Target, a gamma carbonic anhydrase family protein from the IRL clade: MNVFDKAPVVGKDAFIAPSASVIGDVHIGRGSSIWYGCVMRGDVNNISVGSGTNIQDNSLVHVAKSNLSGKVLPTIIGDNVTVGHSAVLHGCTVEDEAFVGMGATLLDGVVVEKHAMVAAGALVRQNSRIPSRRGLGRQSSKVLEGAHC

Starting minibinder, 74 residues: DEIEEIAYKNLTLTAIRFIRLYFKDIDDDDEDDKDFKKAAKEFLIDLISNLIAAGFGDDPAVKELISLLAELKQ

The site lay on target loops. The binder's first helix ran from target F15 and W35 past N54 and N80 to H115 and R133, while its second helix met target T82, F99 and M117. All structures and outcomes here were computed, and none was measured. Each step mutated the baseline, the best design up to that point.

The first step, L to Y at position 11 with F to Y at position 18, was computed to be unfavorable. Binder L11 had rested on target W35 and N54, and binder F18 on target F99 and M117. The mutant could not be placed reliably, perhaps because tyrosine overfilled one or both sites.

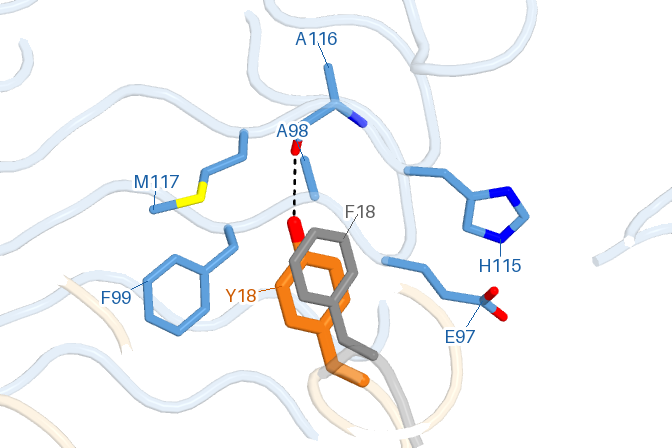
F to Y at position 18 near target F99 and M117, with the old side chain gray, the new one orange and target residues blue. Dashes in these pictures mark polar contacts in a single prediction; the text counts only contacts that most of the models share.

Y to F at position 8, D to L at position 30 and D to E at position 32 left the score essentially level and were not kept. Binder F8 only grazed target W35, on which the tyrosine had lain, and neither other new residue held a contact.

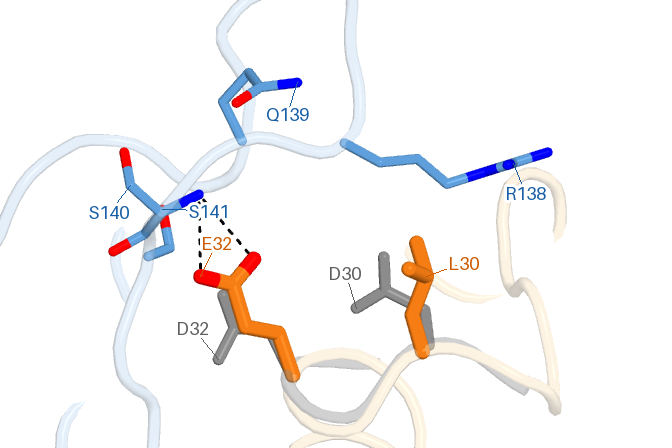
D to L at position 30 and D to E at position 32 near target R138 to S141, with the old binder overlaid on the new pose.

A to I at position 7 with D to K at position 33 was far inferior by the score, and no dependable pose emerged. Binder A7 had fitted against target F15 and W35, where a branched side chain may lack room. Lysine also put a positive charge where aspartate had brushed target R133.

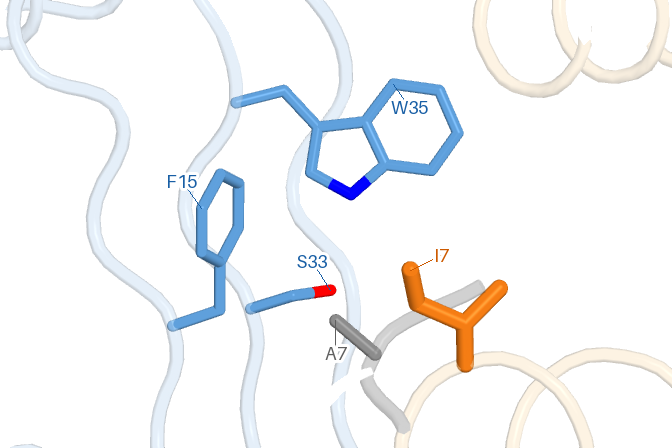
A to I at position 7 beside target F15, S33 and W35.

D to T at position 25 with A to I at position 39 was computed to be favorable and became the baseline. Both original residues had scarcely reached the target. Threonine now hydrogen-bonded to target R133, and isoleucine extended to target M117 and A119, plausibly burying more nonpolar surface.

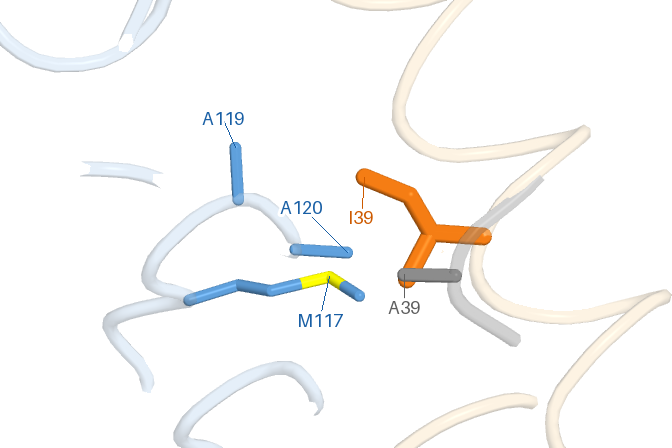
A to I at position 39 beside target M117, A119 and A120.

L to R at position 21, I to Y at position 26 and L to Q at position 47 were together superior by the score and were retained. The long arginine kept leucine's contact with target H115 and added L136. Binder Y26 skimmed target R133 and R134, while binder Q47 held no contact. Binder T25 gained a backbone hydrogen bond to target R134, although binder I39 lost its packing, so the source of the gain was unclear.

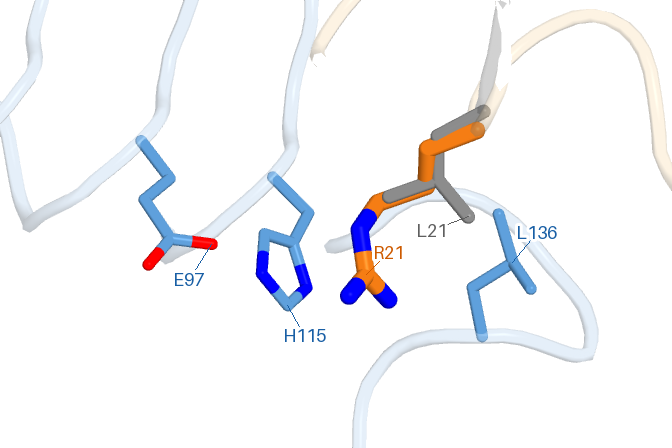
L to R at position 21 near target E97, H115 and L136.

F to I at position 18 with Y to Q at position 22 was computed to be strongly unfavorable. The ring of binder F18 had covered target A98, F99 and H115 to M117, whereas isoleucine reached only target E97. Glutamine preserved the hydrogen bonds to target R133 but left M117. New polar contacts apparently could not replace the aromatic packing.

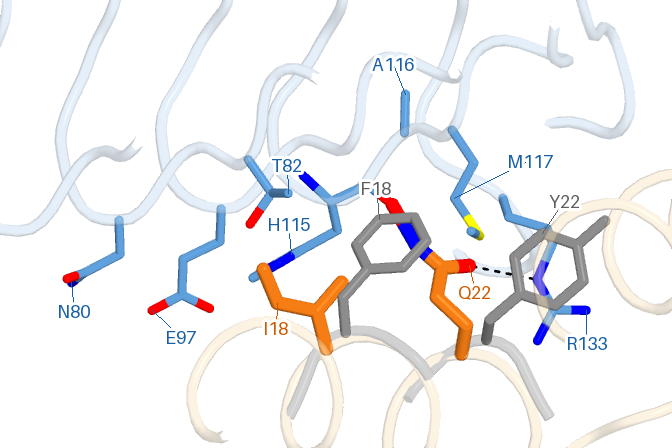
F to I at position 18 and Y to Q at position 22 near target E97, H115, M117 and R133.

T to N at position 14 with D to P at position 28 was neutral by the score, and the baseline stood. Asparagine stayed on target N80 and added a hydrogen bond to the backbone of G52; the proline made no steady contact. The pose shifted, and lost packing at binder F18 and Y22 may have offset the gains.

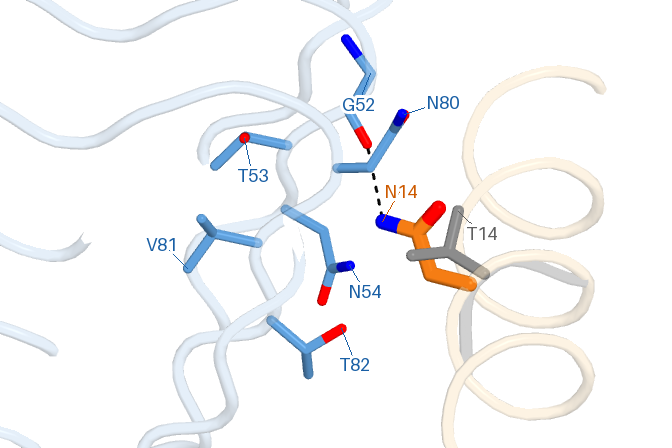
T to N at position 14 near target G52, N54 and N80.

A to I at position 7 with Y to F at position 8 proved far inferior by the score. Both original residues had touched target W35, and the mutant had no trustworthy pose. Since F8 had been tolerated earlier, crowding by isoleucine was the likelier cause.

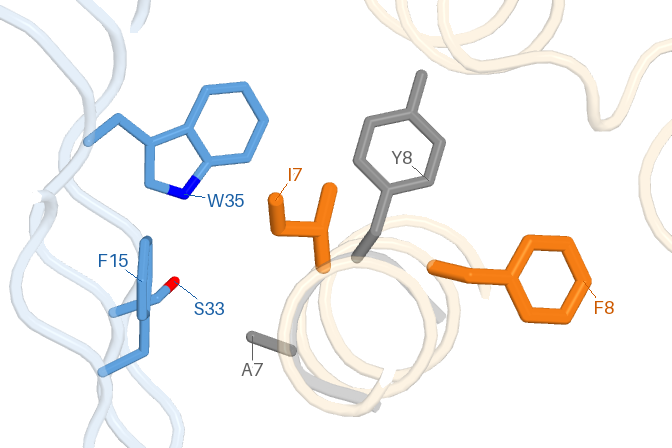
A to I at position 7 and Y to F at position 8 beside target F15 and W35.

T to N at position 14, now with Y to F at position 22, was computed to be favorable, and both were carried forward. Asparagine again bonded to the target G52 backbone as the pose shifted. Phenylalanine lay on target R133 without tyrosine's hydrogen bonds, and binder I39 regained target M117. The earlier neutral result with N14 suggested that F22, or the pairing, mattered.

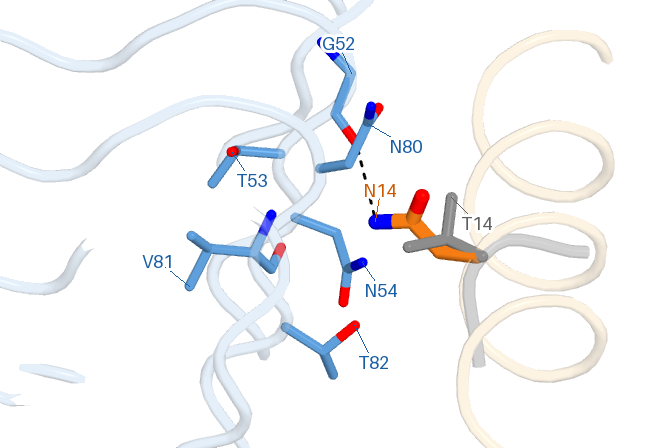
T to N at position 14 beside target G52, N80 and T82.

A to D at position 7 with L to D at position 11 was computed to be very unfavorable, leaving no reliable pose. Two nonpolar contacts with target W35 had been replaced by carboxylates, which are costly to strip of water against an aromatic ring.

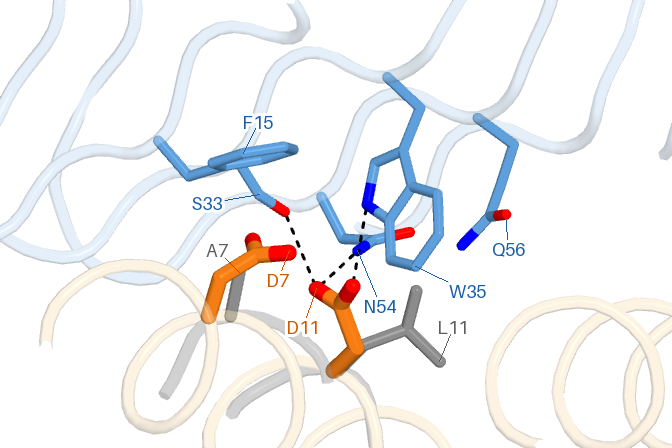
A to D at position 7 and L to D at position 11 near target F15, W35 and N54.

F to A at position 18, D to E at position 32 and K to R at position 37 were inferior by the score. Alanine gave up the ring's contacts with target F99 and M117, the probable cost. Binder E32 merely brushed target R138, S140 and K142, and binder R37 held no contact.

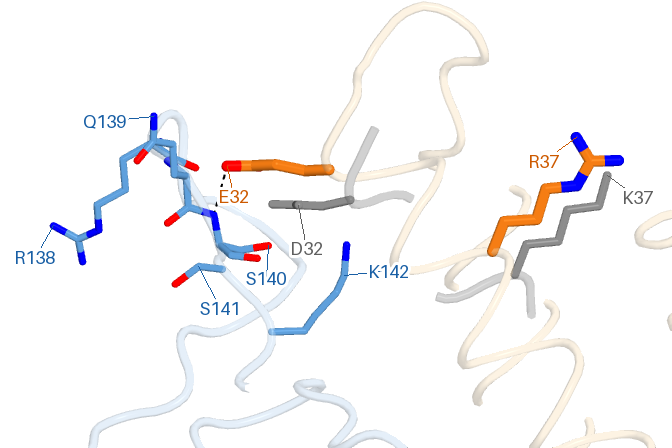
D to E at position 32 and K to R at position 37, with target R138 to K142.

Y to L at position 8, L to V at position 11 and D to W at position 33 gave a design far inferior by the score. Both smaller residues still met target W35, though valine no longer reached Q56. Tryptophan abolished aspartate's salt bridges to target R133 and R134, and binder D30 lost its own. A new bridge from binder D32 seemingly could not compensate.

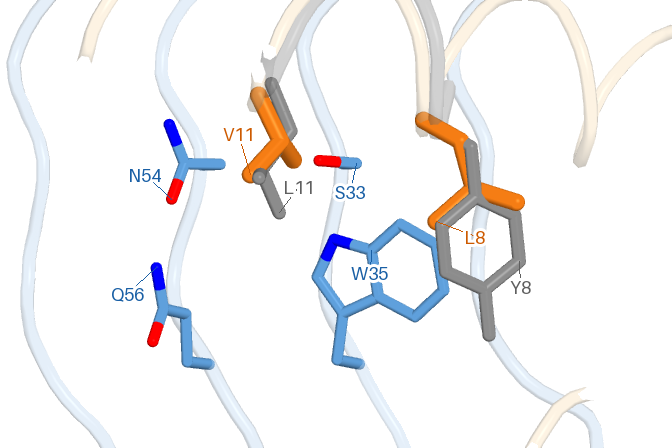
Y to L at position 8 and L to V at position 11 near target W35, N54 and Q56.

I to M at position 19 with F to D at position 36 was computed to be favorable and was adopted. Binder position 19 stayed off the interface. Aspartate kept phenylalanine's contacts with target M117 and R133 and added a salt bridge to that arginine, a plausible source of the gain. Binder F18 also recovered target A98 and H115.

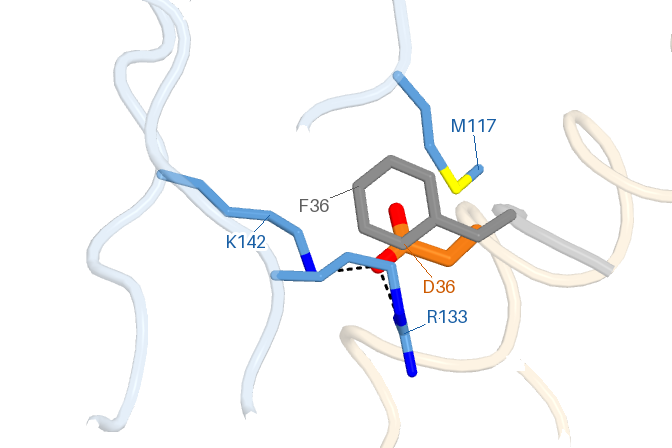
F to D at position 36 near target M117, R133 and K142.

A to Y at position 7 with D to Y at position 46 was computed to be strongly unfavorable. Both tyrosines added contacts, binder Y7 with target S33 and binder Y46 with target H85. However, binder E4 lost its packing on target F15, W35 and Y36, suggesting that bulk at position 7 displaced that end of the helix.

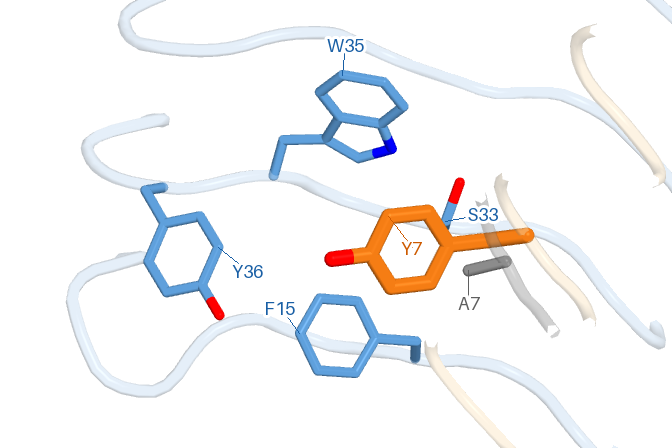
A to Y at position 7 among target F15, S33, W35 and Y36.

L to I at position 11 with L to M at position 68 was superior by the score and became the baseline. Isoleucine met target W35 and N54 as leucine had, and methionine lay off the interface. Binder N10 gained a hydrogen bond to the target G52 backbone, perhaps because the helix sat slightly differently.

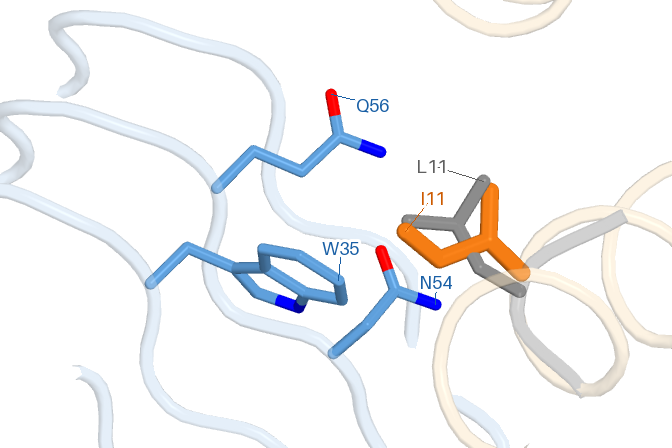
L to I at position 11 beside target W35, N54 and Q56.

I to K at position 3, N to D at position 14 and F to I at position 18 were computed to be unfavorable. Lysine still lay on target F15. Aspartate, lacking the amide donor, lost the bond to the target G52 backbone, as did binder N10. Isoleucine kept target F99 but not H115 or M117.

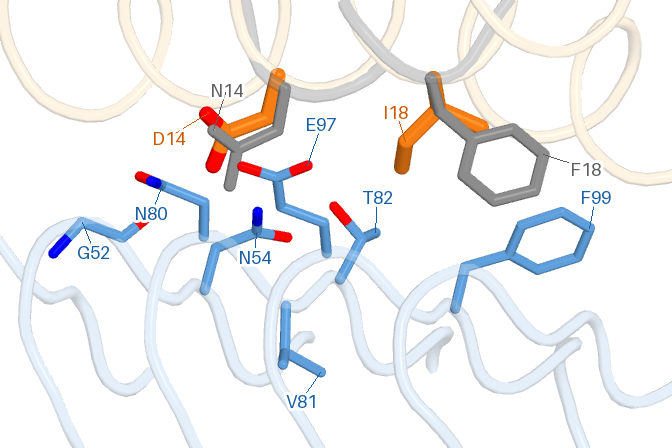
N to D at position 14 and F to I at position 18 near target G52, N80 and F99.

I to L at position 11, Y to K at position 26 and D to E at position 33 were inferior by the score. Leucine added target Q56, but binder N10 lost its bond to target G52, again linking that bond to isoleucine. Lysine only grazed target R134. Glutamate bridged target R134 alone, and binder F22 and T25 shifted away from target R133, possibly adding to the cost.

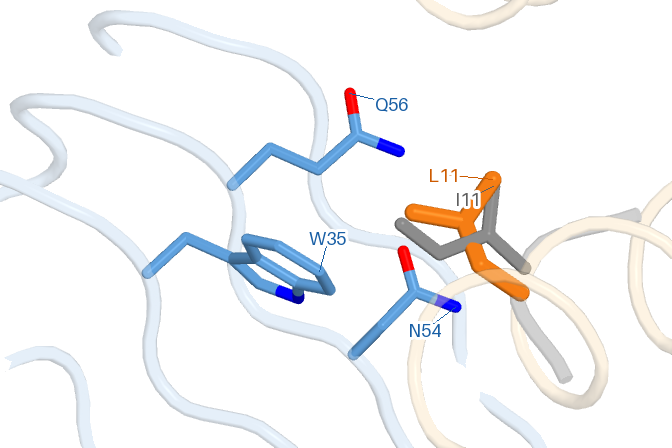
I to L at position 11 near target W35, N54 and Q56.

N to F at position 14, D to G at position 35 and F to L at position 43 were computed to be very unfavorable. Binder F14 reached target T82 and E97, but both hydrogen bonds to target G52 disappeared. Binder L43 kept target F99 while trading T82 for M117. Glycine, off the interface, may have loosened the second helix.

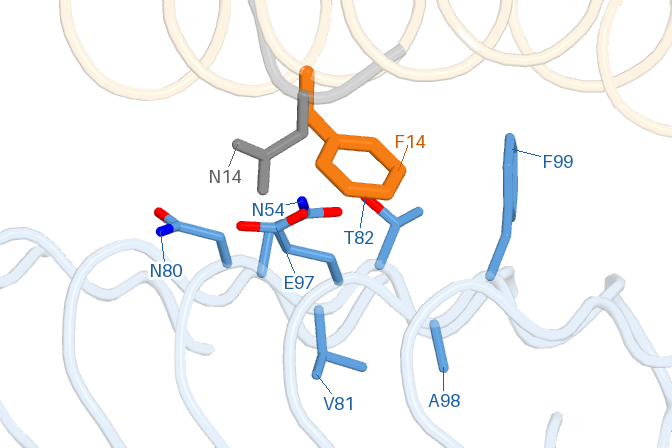
N to F at position 14 near target N80, T82 and E97.

I to L at position 3 with K to A at position 24 made no appreciable difference to the score and was not kept. Leucine stayed on target F15 and also touched D13, while neither residue at binder position 24 held a contact.

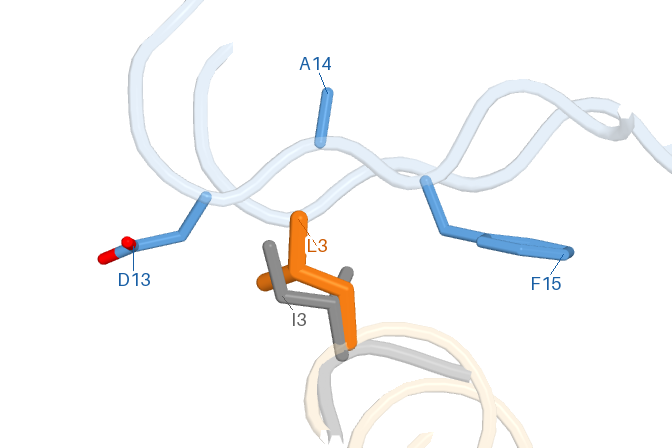
I to L at position 3 beside target D13, A14 and F15.

The best design combined binder I11, N14, M19, R21, F22, T25, Y26, D36, I39, Q47 and M68. It was far superior to the start by the score, with a confidently predicted interface.

Final sequence: DEIEEIAYKNITLNAIRFMRRFFKTYDDDDEDDKDDKKIAKEFLIDQISNLIAAGFGDDPAVKELISMLAELKQ

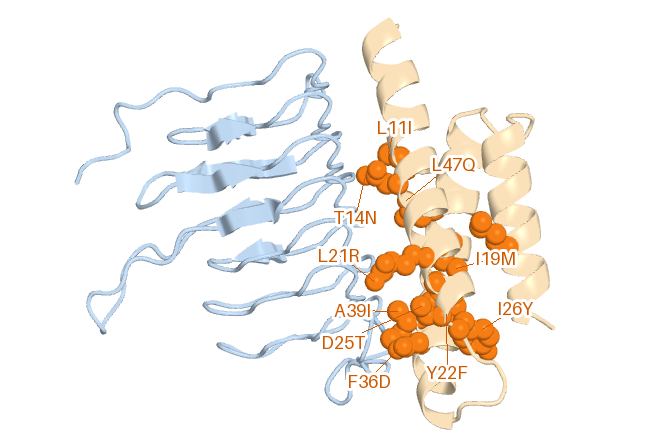
The final complex, with the target pale blue, the binder pale orange and side chains that differ from the start as orange spheres.

Although mutations always came in groups, the predictions favored a consistent pattern. Against target F15 and W35, they preferred alanine at binder position 7 and isoleucine at 11. Asparagines at binder positions 10 and 14 supplied hydrogen bonds to the target G52 backbone. The nonpolar patch at target F99 and M117 suited binder F18, I39 and F43, with binder R21 on target H115. Target R133 and R134 were best met by binder F22, T25 and the aspartates at 30, 33 and 36. The predictions argued against bulk or charge at binder position 7, replacing F18, introducing acids beside target W35, and giving up the aspartate at binder position 33.